Biochemist: The target is YdgT, a transcription modulator from Enterobacteriaceae: MTVLDYLLKFRKVSSLDNLEKLYDHLNYSLTNTEELINMYRAADHRRAELVSGGRLYDVGQVPKSVWRFVQ

The starting binder is this nanobody: QVQLVESGGGLVQAGGSLRLSCAASGSISSINWMGWYRQAPGKERELVAAISIYYGLIYYADSVKGRFTISRDNAKNTVYLQMNSLKPEDTAVYYCAASEYFSTFHYWGQGTQVTVSS

Here is the predicted structure of the unmutated complex.
Amino acid sequence: MTVLDYLLKFRKVSSLDNLEKLYDHLNYSLTNTEELINMYRAADHRRAELVSGGRLYDVGQVPKSVWRFVQ
Amino acid sequence: QVQLVESGGGLVQAGGSLRLSCAASGSISSINWMGWYRQAPGKERELVAAISIYYGLIYYADSVKGRFTISRDNAKNTVYLQMNSLKPEDTAVYYCAASEYFSTFHYWGQGTQVTVSS
């Protein structure tokens, strides 16, 4: 699965709490490093969207100013 | 606050080796990822290698797989980058970086120059 494929899964939830539950499930169940890295990038991207009021960004297009709020 | 102090850069001939060190101090309990970026003249900064503190997962860029090894000394909060079989294309300023998340690094070292001569 690509970064976009994981992002579409994470976009099915609308809160950080539910994002972290889905993230924890995937982090436990995935064993392949490439899949884990793609999943991590997608989860971080979705965290950025949620902290900016749910605004959607294309992969690779999250502004630098938004990333500083992802803690 | 997190402070990162790099060491170990220098000048080396192609085929040679260098070992970079990065010591982390301060409020490090929230740090999950430590790693190395590099920036060559006229190029964008790129992630070279990273290690997860909590998961033990290691990432390498394709350009360095098999030549570079990232490792961590838990007791010293120090990360190392062993660079073997160095090529002129590895010439760059190398930055230690740290973060909670893989996709955005919030803490940066000052950088150390690595120069590989042919």
């Amino acid at each position: 699965m690509t970064v976009l494929d994981y992002l579409l899964k994470f976009r099915k939830v609308s809160s950080l709490d539910n994002l972290e539950k889905l993230y924890d499930h995937l982090n436990y169940s995935l064993t392949n490093t490439e899949e884990l890295i793609n999943m991590y990038r997608a989860a971080d991207h979705r965290r950025a969207e949620l902290v900016s009021g749910g605004r959607l960004y294309d992969v690779g297009q999250v502004p630098k100013s938004v990333w500083r709020f992802v803690q | 606050q997190v402070q990162l102090v790099e060491s170990g850069g220098g000048l080396v001939q192609a085929g040679g080796s260098l070992r970079l060190s990065c010591a982390a101090s301060g409020s490090i309990s929230s740090i999950n990822w430590m790693g190395w970026y590099r920036q060559a003249p006229g190029k964008e900064r790129e992630l070279v290698a990273a290690i997860s503190i909590y998961y033990g997962l290691i990432y390498y860029a394709d350009s360095v797989k098999g030549r570079f090894t990232i490792s961590r000394d838990n007791a010293k909060n120090t990360v190392y980058l062993q660079m073997n079989s160095l090529k002129p294309e590895d010439t760059a300023v190398y930055y230690c970086a740290a973060s909670e998340y893989f996709s955005t690094f919030h803490y940066w070292g000052q950088g150390t120059q690595v120069t590989v001569s042919s």

Where do they meet?

Structural biologist: On a mostly helical target surface that includes Thr33, Leu36, Ile37, Tyr40, Arg41, Asp44 and Arg47, plus the stretch from Trp67 to the terminal Gln71. The nanobody uses all three binding loops, CDR1, CDR2 and CDR3. Numbering is sequential along each chain, without an antibody scheme. Every structure and change in binding here is predicted rather than measured.

Biochemist: True or false: glutamine in place of the binder's Thr104, in CDR3, would outperform the starting design.

Structural biologist: False, it is predicted to underperform by far. Threonine rests against the target's Trp67, while the variant has no reliable placement. A longer polar side chain may suit that aromatic surface poorly. Threonine stays.

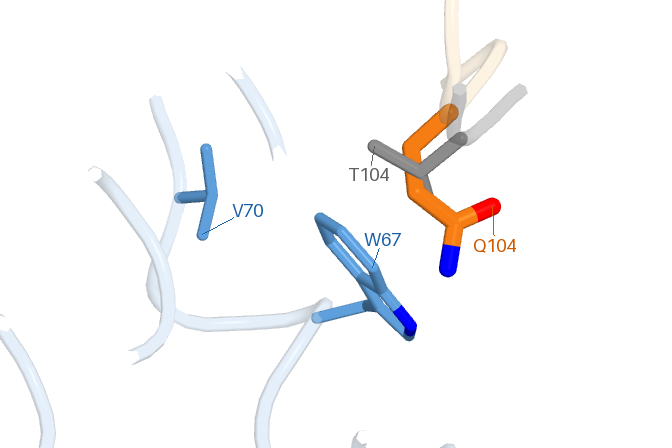
Glutamine (orange) in place of Thr104 (gray), with target residues Trp67 and Val70 in blue. Dashes in these pictures mark polar contacts in a single prediction; the discussion ignores those that don't recur across predictions.

Biochemist: How's binding affected by glutamine in place of Leu57, in CDR2?

Structural biologist: Negatively, with a large predicted loss, so leucine stays. It nestles against the target's Thr33, Leu36 and Tyr40. Glutamine gives no dependable complex, plausibly because its amide is costly to bury on this largely nonpolar patch.

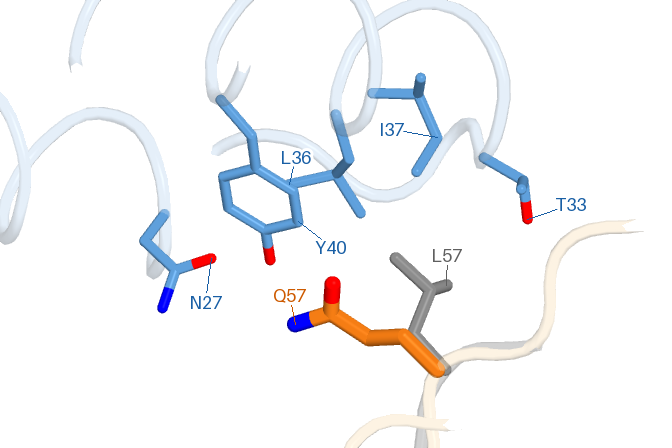
Glutamine in place of Leu57, overlaid on the earlier pose, with target residues Thr33, Leu36 and Tyr40.

Biochemist: Is the variant with phenylalanine in place of Tyr101, in CDR3, predicted to bind more strongly?

Structural biologist: No, it is predicted to bind far more weakly, with its position uncertain. Tyrosine lies against the target's Asp44, Arg47, Val70 and Gln71. Only the hydroxyl is removed, suggesting that it matters in these polar surroundings, though no specific hydrogen bond explains the loss.

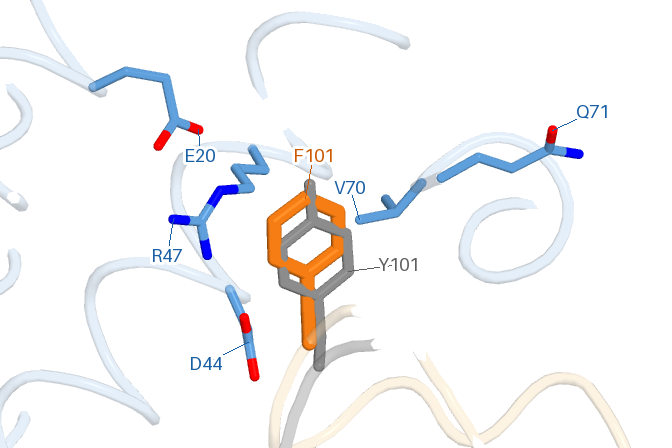
Phenylalanine in place of Tyr101, with target residues Glu20, Asp44, Arg47, Val70 and Gln71.

Biochemist: Is the interaction likely to be reinforced by tyrosine in place of the binder's Thr104?

Structural biologist: Yes, the prediction is that it's reinforced. Both residues touch the target's Trp67, and an aromatic ring may fit against the indole better than threonine does. This becomes the best design so far.

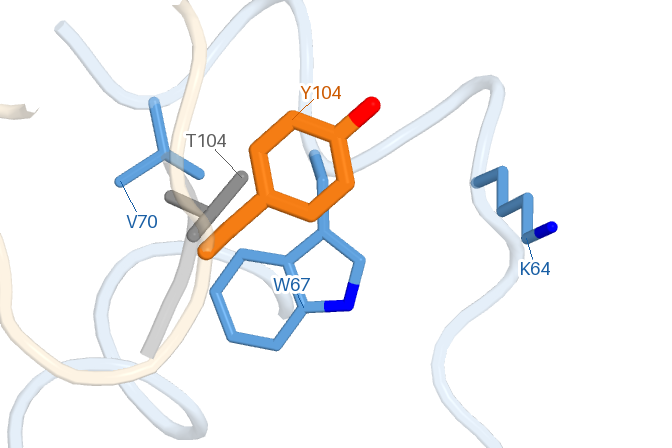
Tyrosine in place of Thr104, with target residues Lys64, Trp67 and Val70.

Biochemist: True or false: arginine in place of Glu100, in CDR3, would outperform that design.

Structural biologist: True, it is expected to. Glutamate only grazes the target's Gln71, whereas arginine lies against it and hydrogen-bonds to its backbone. Arginine offers hydrogen-bond donors that glutamate lacks, and its positive charge may suit the chain's end. Arg100 is carried forward with Tyr104.

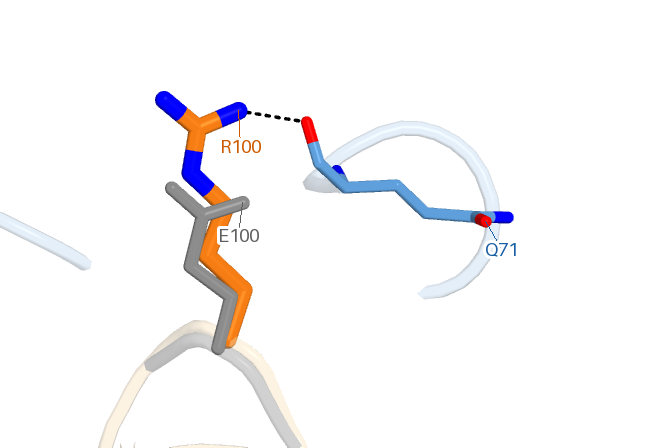
Arginine in place of Glu100, with target residue Gln71.

Biochemist: How's binding affected by lysine in place of Trp33, in CDR1?

Structural biologist: Negatively, and the computed drop is large. Tryptophan leans on the target's Tyr40, and with lysine no convincing arrangement emerges. A flexible, charged chain probably cannot replace that broad, flat surface. Tryptophan stays.

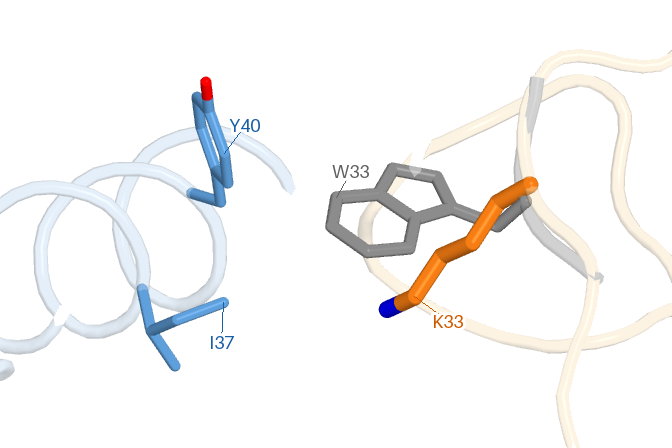
Lysine in place of Trp33, overlaid on the earlier pose, with target residues Ile37 and Tyr40.

Biochemist: Is alanine in place of the binder's Tyr101 predicted to strengthen binding?

Structural biologist: No, modelled binding is far weaker, with no trustworthy placement. A methyl group presumably cannot span the target's Asp44, Arg47, Val70 and Gln71. Together with the phenylalanine result, this argues for keeping the whole tyrosine.

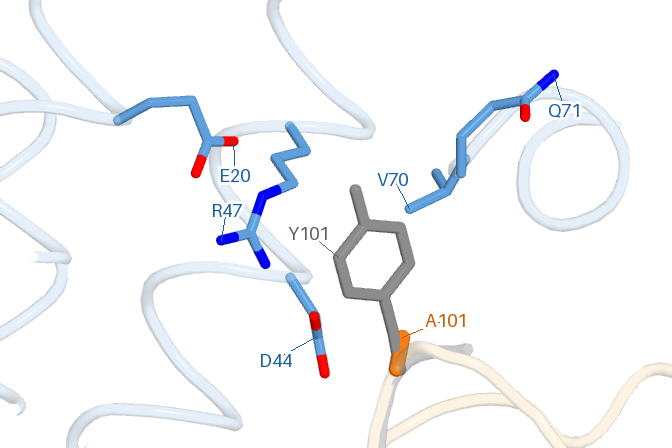
Alanine in place of Tyr101, with target residues Asp44, Arg47, Val70 and Gln71.

Biochemist: Is leucine in place of Phe102, in CDR3, likely to reinforce the interaction?

Structural biologist: No, it is predicted to undermine it. Leucine keeps the contact with the target's Ile37 and the backbone hydrogen bond to Asp44, but loses Arg41. Elsewhere, the target's Ile37 gains the binder's Trp33 and loses its Leu57, while the binder's Tyr101 adds a hydrogen bond to the target's Gln71 backbone. Those gains apparently cannot offset the losses, so phenylalanine stays.

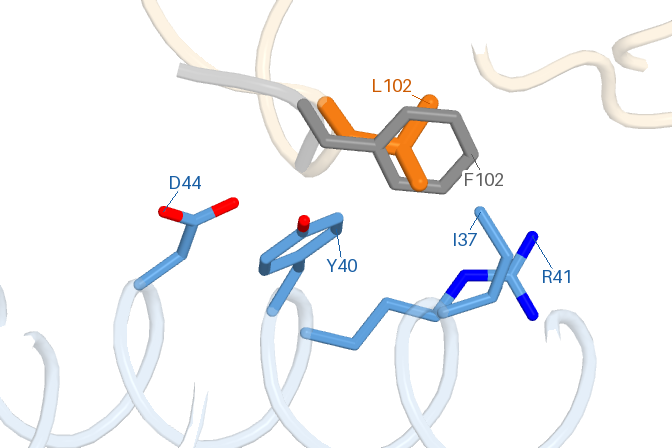
Leucine in place of Phe102, with target residues Ile37, Arg41 and Asp44.

Biochemist: True or false: methionine in place of Ser103, in CDR3, would outperform the best design so far.

Structural biologist: False, it is computed to do far worse. Serine fits against the target's Asp44 and Trp67, hydrogen-bonding to Asp44 through both backbone and side chain. Methionine lacks the hydroxyl and is probably too bulky, and the variant cannot be placed reliably.

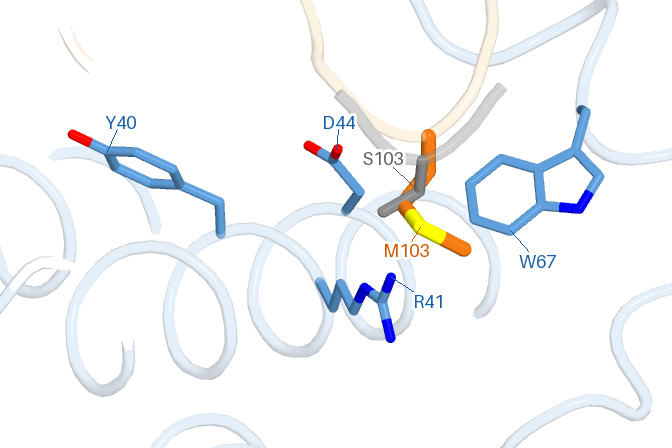
Methionine in place of Ser103, with target residues Asp44 and Trp67.

Biochemist: How's binding affected by asparagine in place of Tyr55, in CDR2?

Structural biologist: Positively, in the prediction. Tyrosine hydrogen-bonds to the target's Tyr23 and rests on its Tyr40. Asparagine instead hydrogen-bonds to Tyr40, and the binder's Leu57 loses touch with the target's Ile37. The smaller polar group may fit more comfortably, though the contacts alone don't explain the gain. Asn55 joins Arg100 and Tyr104.

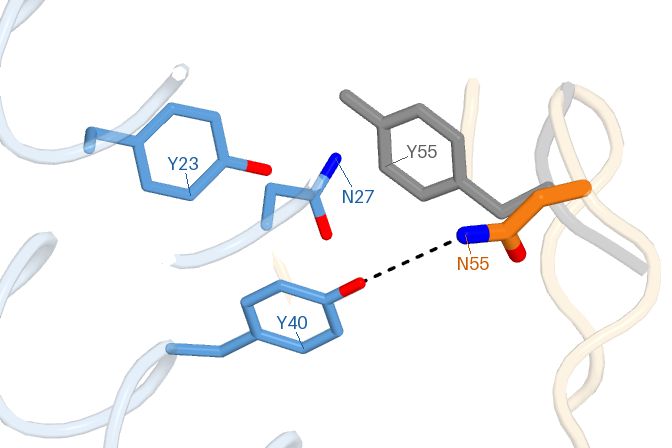
Asparagine in place of Tyr55, with target residues Tyr23, Asn27 and Tyr40.

Biochemist: With Asn55 present, is leucine in place of the binder's Phe102 predicted to bind more strongly?

Structural biologist: No, predicted binding is again weaker. Leucine keeps the target's Ile37 and the backbone bond to Asp44 but gives up Arg41, while the binder's Leu57 regains Ile37. Losing Arg41 in both backgrounds suggests that an aromatic face against that arginine is valuable.

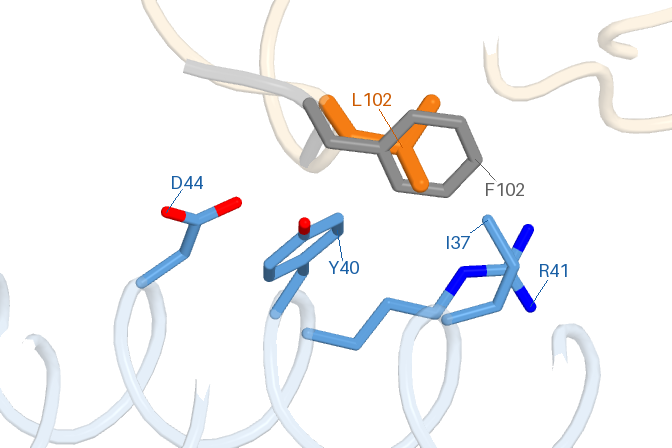
Leucine in place of Phe102, with target residues Ile37, Tyr40, Arg41 and Asp44.

Biochemist: Is the interaction likely to be reinforced by glycine in place of the binder's Tyr104?

Structural biologist: No, it is expected to stay about the same. Tyrosine sits against the target's Trp67, while glycine merely brushes Trp67 and Val70. However, the binder's Phe105 now makes backbone-to-backbone hydrogen bonds with both and contacts the target's Arg68, although the binder's His106 loses the target's Gln71. Glycine's flexibility may let the backbone compensate for the missing ring. Tyr104 is retained.

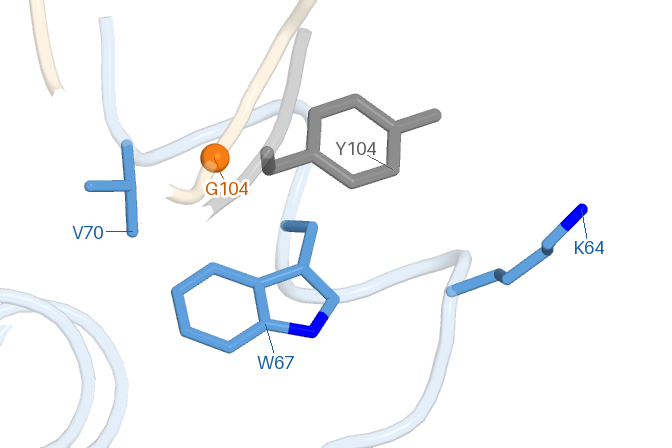
Glycine in place of Tyr104, with target residues Lys64, Trp67 and Val70.

Biochemist: True or false: proline in place of the binder's Ser103 would outperform the best design so far.

Structural biologist: False, it is predicted to fall far short, with no credible bound arrangement. Proline has neither a backbone NH nor a hydroxyl, so it presumably forfeits both ways in which serine bonds to the target's Asp44.

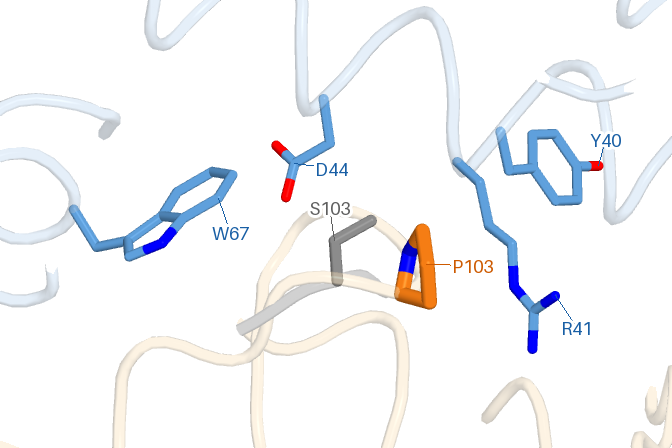
Proline in place of Ser103, with target residues Asp44 and Trp67.

Biochemist: How's binding affected by phenylalanine in place of Tyr54, in CDR2?

Structural biologist: It isn't, really, as modelled. Neither residue makes a lasting contact with the target, which probably explains why this hydroxyl is dispensable. The mutation isn't carried forward.

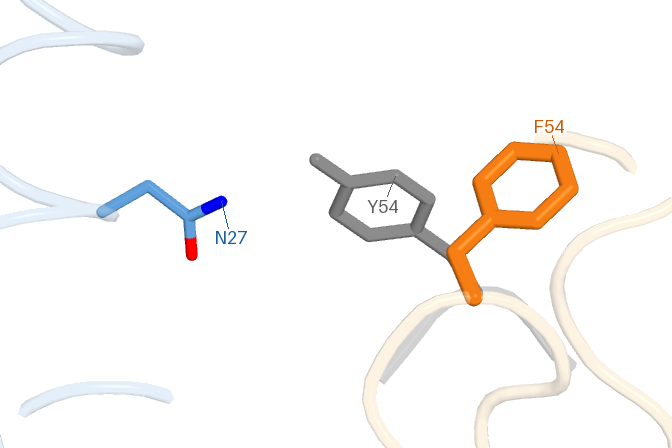
Phenylalanine in place of Tyr54, with target residue Asn27.

Biochemist: Is the variant with tyrosine in place of the binder's Ser103 predicted to bind more strongly?

Structural biologist: No, computed binding is much weaker, and the complex is uncertain. Tyrosine has a hydroxyl, but at the end of a large ring, so it probably cannot reproduce serine's close fit against the target's Asp44 and Trp67.

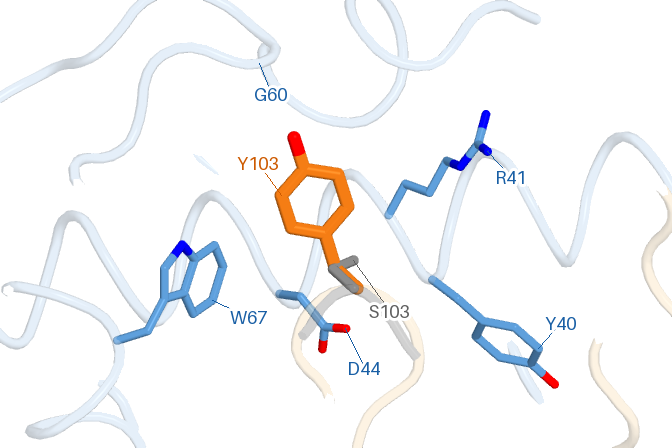
Tyrosine in place of Ser103, with target residues Tyr40, Arg41, Asp44 and Trp67.

Biochemist: Is the interaction likely to be reinforced by tyrosine in place of the binder's Phe102?

Structural biologist: No, it is predicted to be badly undermined. Tyrosine keeps the contacts with the target's Ile37 and Arg41 and the backbone bond to Asp44. However, the binder's Tyr59 and His106 lose the target's Ile37 and Gln71, respectively. The added hydroxyl may shift the interface, though these changes hardly explain so large a drop.

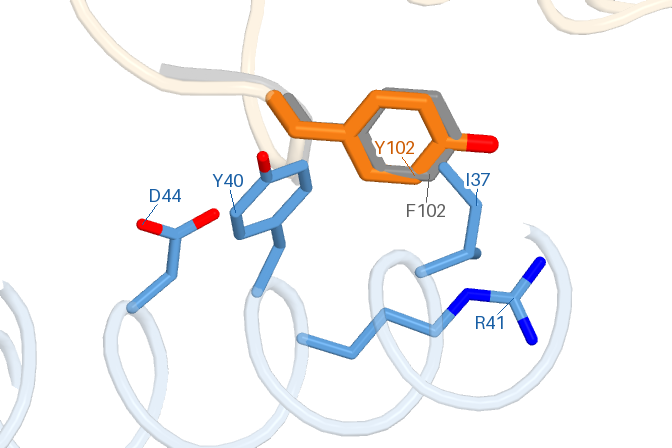
Tyrosine in place of Phe102, with target residues Ile37, Arg41 and Asp44.

Biochemist: Which design is best overall?

Structural biologist: The one with asparagine in place of Tyr55, arginine in place of Glu100 and tyrosine in place of Thr104. It is predicted to bind far better than the start, with a confidently modelled interface. Its sequence is: QVQLVESGGGLVQAGGSLRLSCAASGSISSINWMGWYRQAPGKERELVAAISIYNGLIYYADSVKGRFTISRDNAKNTVYLQMNSLKPEDTAVYYCAASRYFSYFHYWGQGTQVTVSS

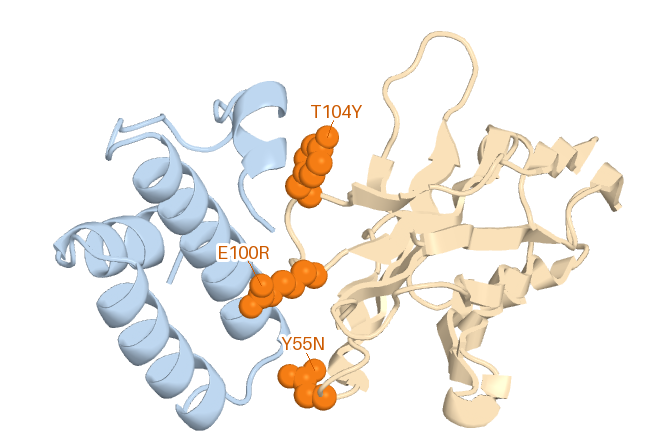
The final complex, with the target pale blue, the binder pale orange and the mutated side chains as orange spheres.

Biochemist: So what does this target want from a binder?

Structural biologist: The predictions favor a CDR3 built around the target's Asp44: tyrosine at 101 with its hydroxyl intact, phenylalanine at 102 against the target's Ile37 and Arg41, and a small, hydrogen-bonding serine at 103. They also favor the binder's Trp33 and Leu57 as nonpolar cover around the target's Tyr40, with asparagine at 55 hydrogen-bonding to it. Arginine at 100 suits the target's terminal Gln71, and tyrosine at 104 suits its Trp67, though glycine does about as well.

On the binder, the predictions argue against lysine at 33, glutamine at 57 or 104, trimming Tyr101, leucine or tyrosine at 102, and bulky residues or proline at 103.